Student: The target is a minor capsid protein from the Terrabacteria group, possibly just one domain of it: MSGIRPIPKRLLIHSVEYEEYIQDDRWGDSFAPPVTIEFVRMEPATAMNRNTTREEVVAQHVLFIDRVFSKPFVQMKEKSKVTFQGKEYEVHKVNVHYTFGPDPHHYEVELV

The starting binder is a nanobody: QVQLVESGGGLVQPGGSLRLSCAASGFTISDYLTTWVRQAPGKGPEWIAVIASETNIWRTDSTKGRFTISRDNAKNTLYLQMTSLKPEDTALYYCAKLAGLTDDWDGNYRGPGTQVTVSS

Modelled complex:
């Protein structure tokens, strides 16, 4: 057991719907049907206030997905759709956070 | 090196059942969304089901619950259990791994498909 702890489950209080962007030469660009991702955390980007440039204030929210508690722990793809509380967002960037091993600890997904 | 190989198709009578298998290699099936898609002659592709986990599945309404997607993560294999088959289910069925992450990594992959023909 690594001793590196997951994001506390008490913080993972949200669910989102995820529709993955598909680029396929047989049927063109489209979105896969929606799946629900449970036990995640949606945060406004200003609440994070980690790194904002004048031109790059693109993300409206950051979505946290935890290896241990989020269901599923699935890699999101850029350009995909995320729906939260009736509002649609686009996956802009997926930041993969590691600890000491080769497996991701969690994702921070920048949404626009 | 990513590879998906479907099997289990064939000729079956109306009302019959088939179980399609999709053996995956070169990636861990539980790390990605995976799906079954079918394409009938002269039609566009149709999403049948997408699986994120055993409890997190999208299924098309058009099959009215007759088709069930599942995964065996230990065998790295995706399944589609089909029951009460109808002639309208005749199609090429293929599985796919959805990409995930950024565009500068592995893209979408799908197998060559397995033919299901439902005929008297």
């Amino acid at each position: 057991m690594s001793g590196i702890r997951p994001i506390p489950k008490r913080l993972l209080i949200h669910s989102v719907e995820y529709e993955e962007y598909i680029q396929d030469d047989r049927w063109g660009d489209s979105f896969a049907p929606p799946v629900t991702i449970e036990f995640v955390r949606m945060e406004p980007a200003t609440a994070m206030n980690r790194n904002t440039t004048r031109e790059e204030v693109v993300a409206q929210h950051v979505l946290f997905i935890d290896r241990v508690f989020s269901k599923p722990f699935v890699q999101m793809k850029e350009k995909s759709k995320v729906t939260f509380q009736g509002k649609e967002y686009e996956v802009h960037k997926v930041n993969v956070h590691y600890t000491f091993g080769p497996d991701p600890h969690h994702y921070e997904v920048e949404l626009v | 090196q990513v590879q998906l190989v479907e099997s289990g198709g064939g000729l079956v009578q109306p009302g019959g059942s088939l179980r399609l298998s999709c053996a995956a290699s070169g990636f861990t099936i539980s790390d990605y969304l995976t799906t079954w898609v079918r394409q009938a002659p002269g039609k566009g592709p149709e999403w049948i089901a997408v699986i994120a986990s055993e409890t997190n599945i999208w299924r098309t309404d058009s099959t009215k619950g007759r088709f069930t997607i599942s995964r065996d993560n230990a065998k790295n294999t995706l399944y589609l259990q089909m029951t009460s088959l109808k002639p309208e289910d005749t199609a090429l069925y293929y599985c796919a791994k959805l990409a995930g992450l950024t565009d500068d990594w592995d893209g979408n992959y799908r197998g060559p498909g397995t033919q299901v023909t439902v005929s008297s």

How does it sit?

Tutor: Every structure here is computed, and each effect on binding is a model's judgment of that interface rather than a measurement. Numbering runs sequentially along each chain, without an antibody scheme.

The binder's Leu33, Trp47, Val50 and Trp58 cover the target stretch from Ala32 to Val35, and its Asn56 hydrogen-bonds to the backbone of target Thr36. Framework residues Val37 and Pro45 rest against target Trp27. In the CDR3 loop, the backbone of Ala99 bonds to target Glu20.

Student: What does Asn56Asp + Gly100Ala + Leu101Phe + Asn108Met do to the binder?

Tutor: Asn56 holds target Thr36, Leu101 lies against target Val94, and Gly100 and Asn108 skim the target around Glu20 and Lys77. The set is predicted to diminish binding sharply. No reliable pose emerges, and no single mutation can be blamed.

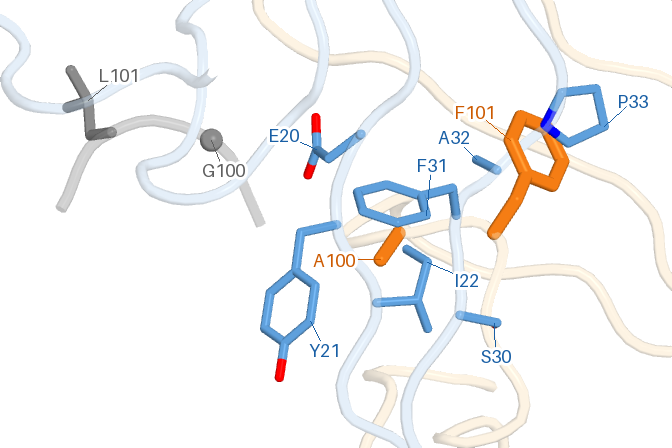
Leu101Phe and Gly100Ala are overlaid on the earlier pose near target Glu20, Ile22 and Phe31, with old side chains gray, new ones orange and target residues blue. The close-ups each come from a single predicted structure, whose polar contacts are dashed; the text counts only contacts that most of the models share.

Student: And Leu33Ile + Asn56Asp + Gly100Arg + Asn108Ser?

Tutor: Three of those positions change again, along with Leu33, which touches target Tyr18 and Val35. Predicted affinity decreases steeply. The binder cannot be placed with confidence, so no contacts explain the loss.

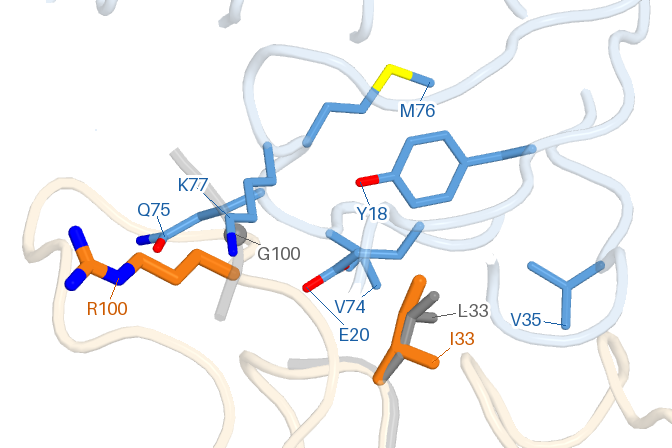
Leu33Ile and Gly100Arg are overlaid on the earlier pose near target Tyr18, Val35 and Gln75.

Student: What about Leu98Asn alone?

Tutor: Leu98 only grazes target Glu20, Ile22 and Ala32. Predicted affinity is about unchanged, so the start remains the incumbent, the best design so far. Asn98 still grazes Glu20, but the pose shifts. Among other changes, binder Asp104 gains a salt bridge to target Lys77 while binder Ala99 loses its bond to target Glu20. The gains and losses may cancel.

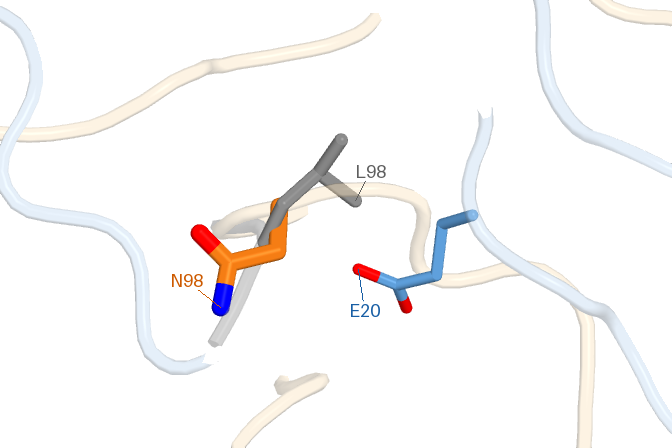
Leu98Asn appears beside target Glu20, with the old binder overlaid on the new pose.

Student: How does Asn56Gln + Asp103Asn + Trp105Asp fare?

Tutor: Asn56 bonds to target Thr36, binder Asp103 sits near the likewise negative target Glu78, and Trp105 has no lasting contact. This design is predicted to boost binding and becomes the incumbent. Gln56 still touches Thr36 and reaches target Glu38 with a hydrogen bond, while Asn103 and Asp105 have no steady partners. The new bond or relief of charge repulsion could be responsible.

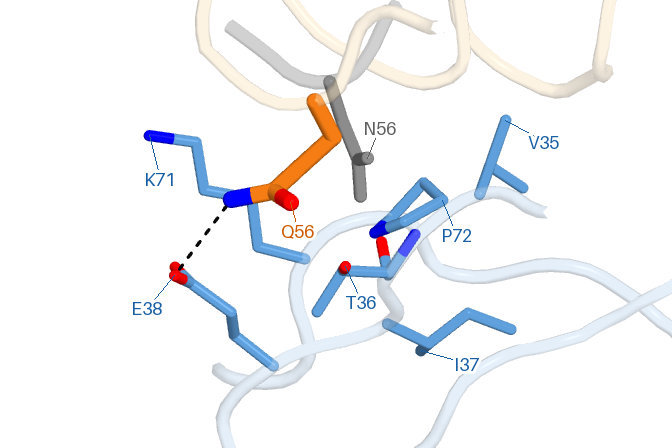
Asn56Gln is shown with target Thr36 and Glu38.

Student: From there, what about Gln56Asn + Leu98Val + Leu101Arg + Asp106Tyr?

Tutor: Gln56 contacts target Thr36 and Glu38. The others touch lightly, Leu98 around target Glu20, and Leu101 and Asp106 at target Lys77. Predicted affinity increases, and all four mutations carry forward.

Asn56 regains its backbone partner, Val98 makes only glancing contact, and Tyr106 has none that lasts. Arg101 lies against target Phe73, its backbone bonding to target Tyr107. Binder Thr102 now meets target Pro104 and binder Asn103 engages target Gln75, although binder Leu33 loses target Tyr18 and binder Ala99 loses its bond. A reseated CDR3 plausibly outweighs those losses.

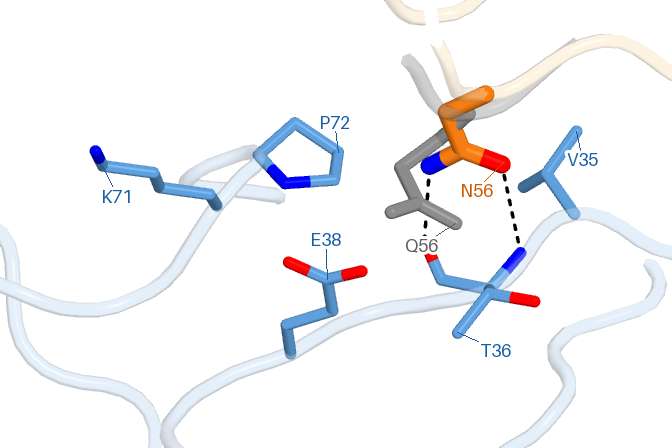
Gln56Asn is shown with target Thr36 and Glu38.

Student: What happens with Thr102Gly?

Tutor: Thr102 rests on target Pro104. Removing its side chain is predicted to diminish binding. The backbone bond to target Tyr107 passes from Arg101 to Gly102, and the proline contact disappears. Lost packing and a looser loop are likely costs.

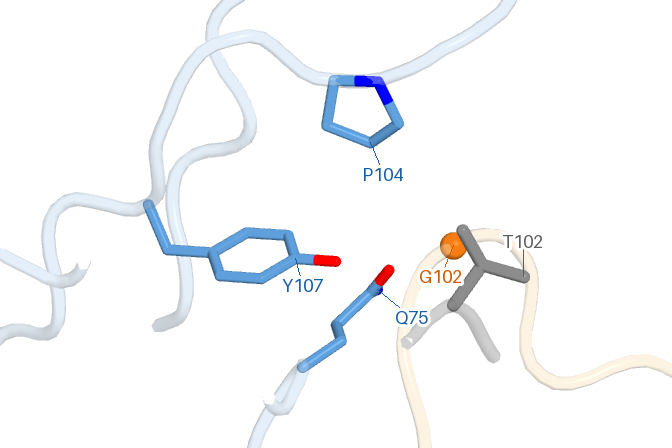
Thr102Gly is shown among target Gln75, Pro104 and Tyr107.

Student: And Leu33Met + Val50Thr + Trp58Val + Asn108Ile?

Tutor: The first three cover target Pro33 to Val35, while Asn108 brushes target Glu20 and Ile22. Predicted affinity decreases greatly. Met33, Thr50 and Val58 all touch target Val35, and Ile108 reaches target Ile22, Asp24 and Trp27. However, positions 50 and 58 release the target's prolines, and binder Trp47 leaves Trp27. The added contacts apparently cannot replace that ring packing.

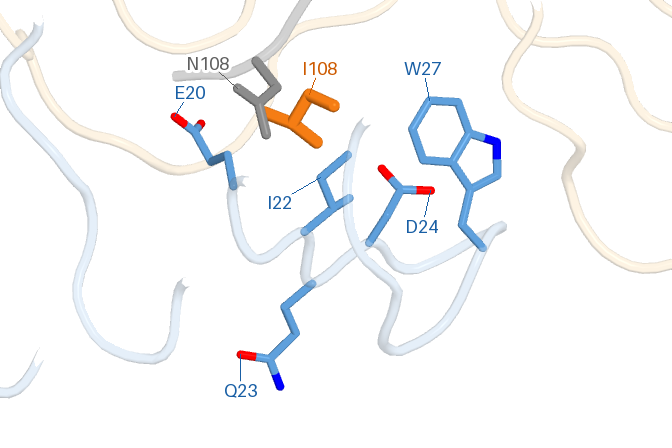
Asn108Ile is shown with target Ile22, Asp24 and Trp27.

Student: What does Gly100Lys do?

Tutor: In the incumbent, Gly100 forms a backbone-to-backbone hydrogen bond with target Gln75. Lysine is predicted to diminish binding severely. That bond survives, but binder Arg101 loses target Phe73 and Tyr107, and binder Asn103 loses its bond to Gln75. A side chain here probably distorts the neighbouring loop.

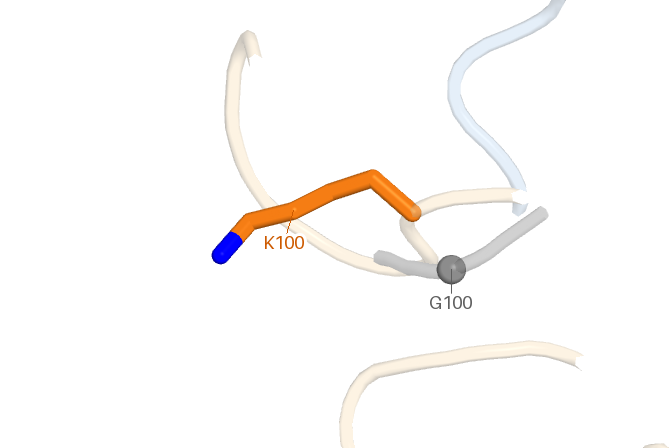
Gly100Lys is shown with no target residue near enough to draw.

Student: How about Thr102Leu?

Tutor: This again replaces the residue against target Pro104, and predicted affinity decreases. Leu102 leaves the proline and merely brushes target Gln75, suggesting it is too long for the spot.

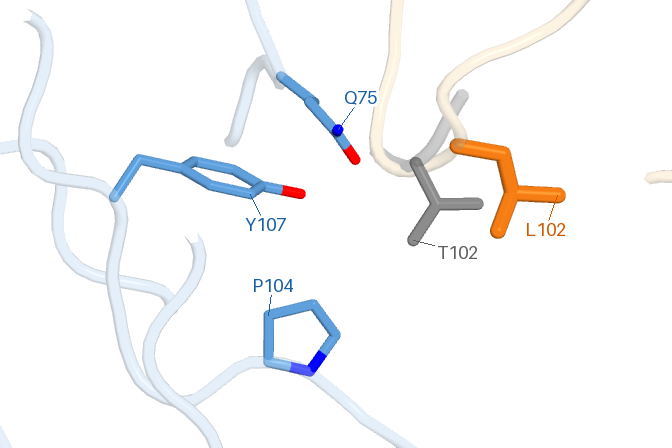
Thr102Leu is shown among target Gln75, Pro104 and Tyr107.

Student: And Trp58Ile?

Tutor: Trp58 spans target Pro33 and Pro34. There is a large decrease in predicted affinity, with no dependable pose. Proline rings stack well on aromatic faces, which isoleucine lacks, so hydrophobicity alone seems insufficient.

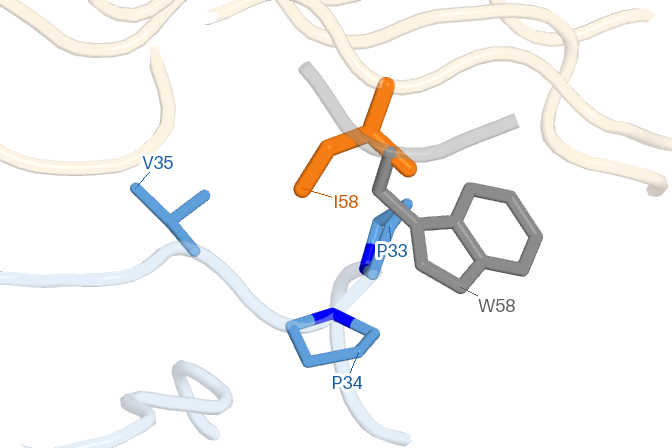
Trp58Ile is shown with target Pro33, Pro34 and Val35.

Student: What about Gly100Val?

Tutor: Gly100 pairs with the backbone of target Gln75. Valine is predicted to diminish binding greatly, and the binder's placement becomes uncertain. Its branched side chain may forbid a backbone shape that glycine adopts easily.

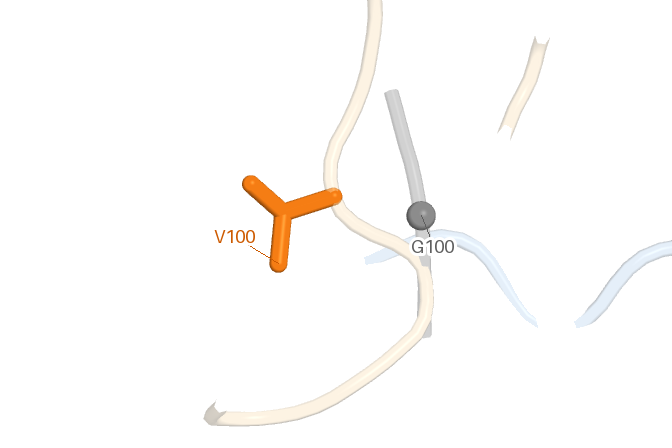
Gly100Val is shown with no target residue in drawing range.

Student: What comes of Asn56Asp + Ala99Ser + Thr102Gly + Asn103Asp?

Tutor: Asn56, Thr102 and Asn103 engage target Thr36, Pro104 and Gln75 respectively, while Ala99 skims target Tyr18, Glu20 and Val74. Predicted affinity decreases sharply, leaving no trustworthy pose. Thr102Gly is already unfavorable alone, and extra negative charge may suit this acidic surface poorly, but the effects cannot be separated.

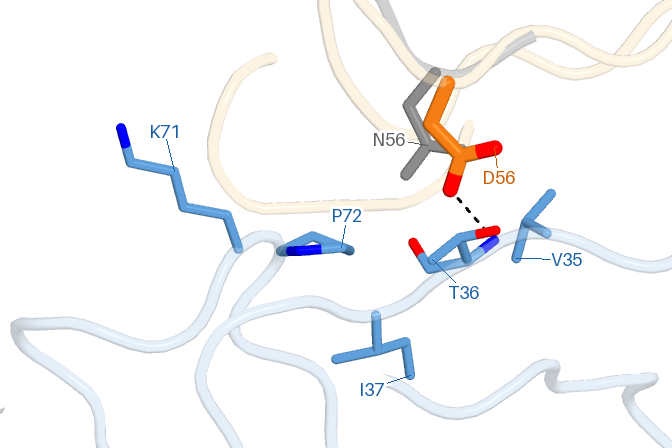
Asn56Asp is shown with target Val35, Thr36 and Pro72.

Student: And Arg101Leu?

Tutor: Arg101 touches target Phe73 and bonds through its backbone to target Tyr107. Restoring leucine is predicted to diminish binding substantially. Leu101 only grazes target Gln75, and binder Thr102 and Asn103 lose their packing too. Arginine therefore seems to anchor this whole stretch.

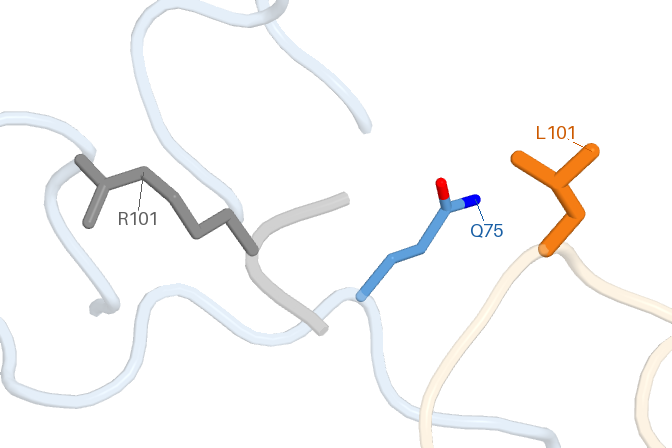
Arg101Leu appears near target Gln75, with the old binder overlaid on the new pose.

Student: What about Val98Leu?

Tutor: Val98 lightly touches target Glu20 and Ile22. Restoring leucine is predicted to boost binding greatly, making this the incumbent. Leu98 presses against Glu20, binder Ala99 recovers its backbone bond to that residue, and binder Leu33 regains target Tyr18. Leucine branches farther from the backbone than valine, which may let the loop settle. Asparagine, tolerated earlier, shares that shape. The earlier four-mutation design thus probably advances despite its valine.

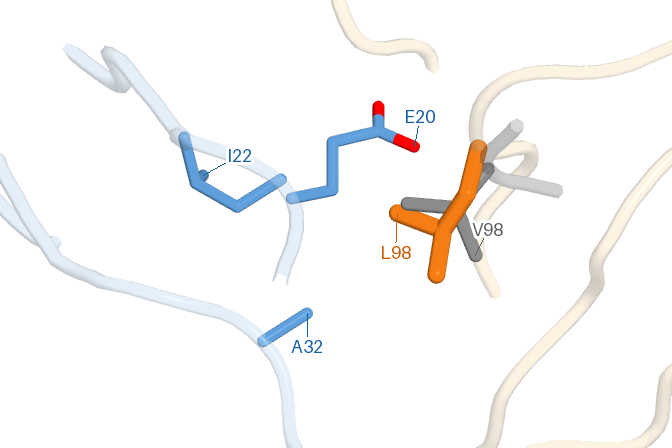
Val98Leu is shown with target Glu20, Ile22 and Ala32.

Student: How does Asn56Leu compare?

Tutor: Asn56 hydrogen-bonds to the backbone of target Thr36. With leucine, predicted affinity decreases steeply. The pose shifts, placing Leu56 against target Leu11, Arg41 and Phe64. Leucine's side chain cannot hydrogen-bond as asparagine and glutamine do here, so the binder probably loses a positioning contact.

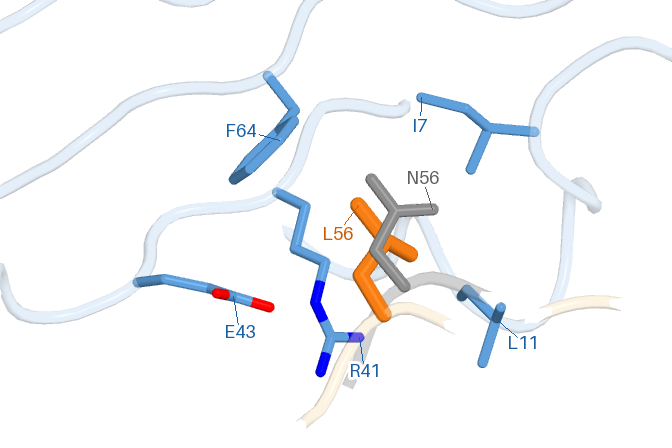
Asn56Leu appears near target Leu11, Arg41 and Phe64, with the old binder overlaid on the new pose.

Student: And Thr102Val?

Tutor: Thr102 still sits on target Pro104. Predicted affinity holds about level, and the incumbent keeps threonine. Valine has nearly the same shape and preserves the contact, so fit appears to matter more than the hydroxyl.

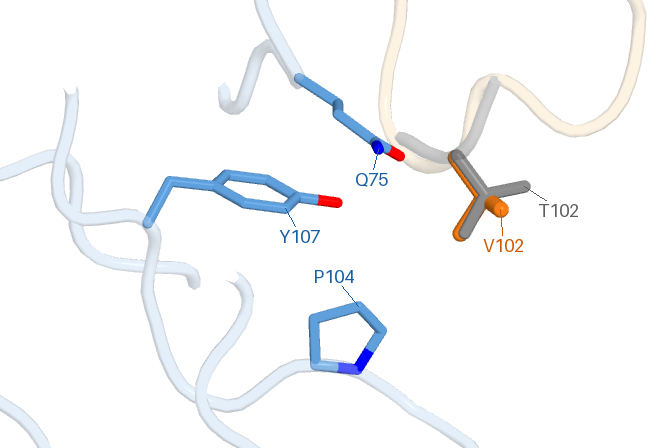
Thr102Val is shown among target Gln75, Pro104 and Tyr107.

Student: What does Leu33Asp + Thr102Ser + Asn103Asp + Asn108Ser do?

Tutor: Leu33 contacts target Tyr18 and Val35, Thr102 meets target Pro104, Asn103 bonds to target Gln75, and Asn108 skims the target around Ile22. Together the mutations are predicted to diminish binding severely, and no convincing pose remains. Burying a charge at position 33 is a plausible cause, though it is not isolated.

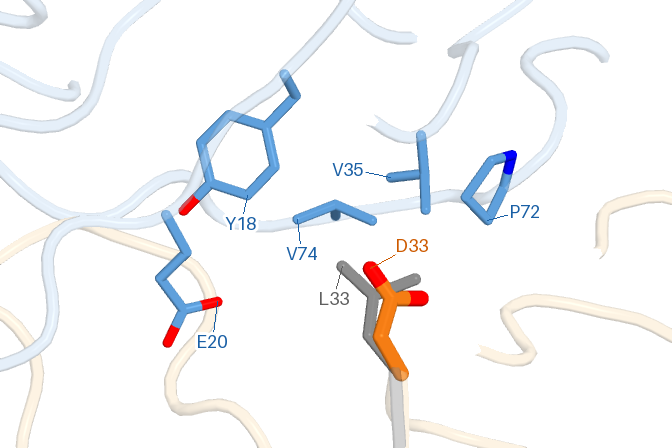
Leu33Asp is overlaid on the earlier pose near target Tyr18, Glu20 and Val35.

Student: And Gly100Asn?

Tutor: Gly100 has its backbone bond to target Gln75. Predicted affinity decreases greatly. Asn100 keeps the bond and binder Ala52 gains target Val35, but binder Leu98 and Arg101 lose their packing on target Glu20 and Phe73. As with lysine, the cost seems to fall on the neighbours.

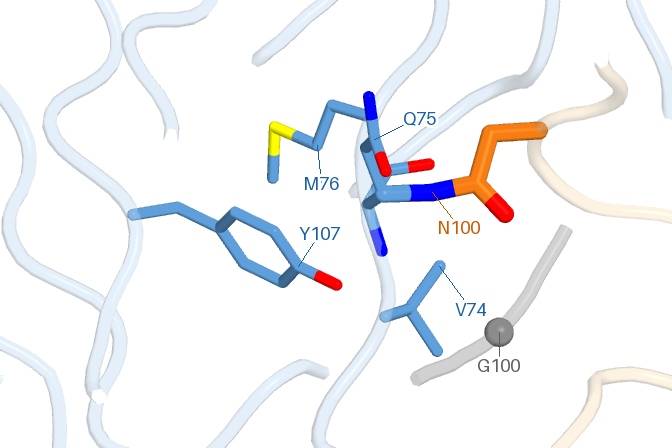
Gly100Asn appears near target Val74, Gln75 and Tyr107, with the old binder overlaid on the new pose.

Student: Which design comes out best overall?

Tutor: The incumbent formed by Val98Leu, whose predicted affinity is far above the start's and whose interface is modelled with confidence. Its net mutations are Leu101Arg + Asp103Asn + Trp105Asp + Asp106Tyr, giving: QVQLVESGGGLVQPGGSLRLSCAASGFTISDYLTTWVRQAPGKGPEWIAVIASETNIWRTDSTKGRFTISRDNAKNTLYLQMTSLKPEDTALYYCAKLAGRTNDDYGNYRGPGTQVTVSS

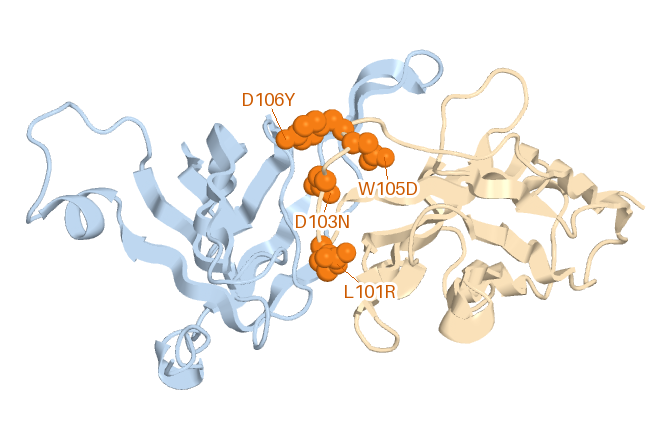
The whole final complex shows the target in pale blue and the binder in pale orange, with side chains that differ from the start as orange spheres.

Student: So what does this target want from a binder?

Tutor: The predictions favor hydrophobic cover for target Ala32 to Val35, supplied by binder Leu33, Trp47, Val50 and an aromatic Trp58 over the prolines. Beside it, they favor an amide at binder position 56 that can hydrogen-bond. Framework Val37, Pro45 and Tyr94 surround target Trp27, though they are never varied.

In CDR3, they favor leucine over valine at 98, against target Glu20, and glycine at 100, paired with target Gln75. Arginine is preferred at 101, where it meets target Phe73 and forms a salt bridge with the target's own Asp103. Position 102 suits a small branched residue, threonine or valine, on target Pro104. Binder Asn103 adds bonds to Gln75, but its separate worth, like that of Asp105 and Tyr106, is unresolved.

They disfavor side chains at 100, leucine at 56 or 101, isoleucine at 58, and glycine or leucine at 102. Aspartate at 33, 56 or 103 also looks unpromising, although that evidence comes only from combined mutations.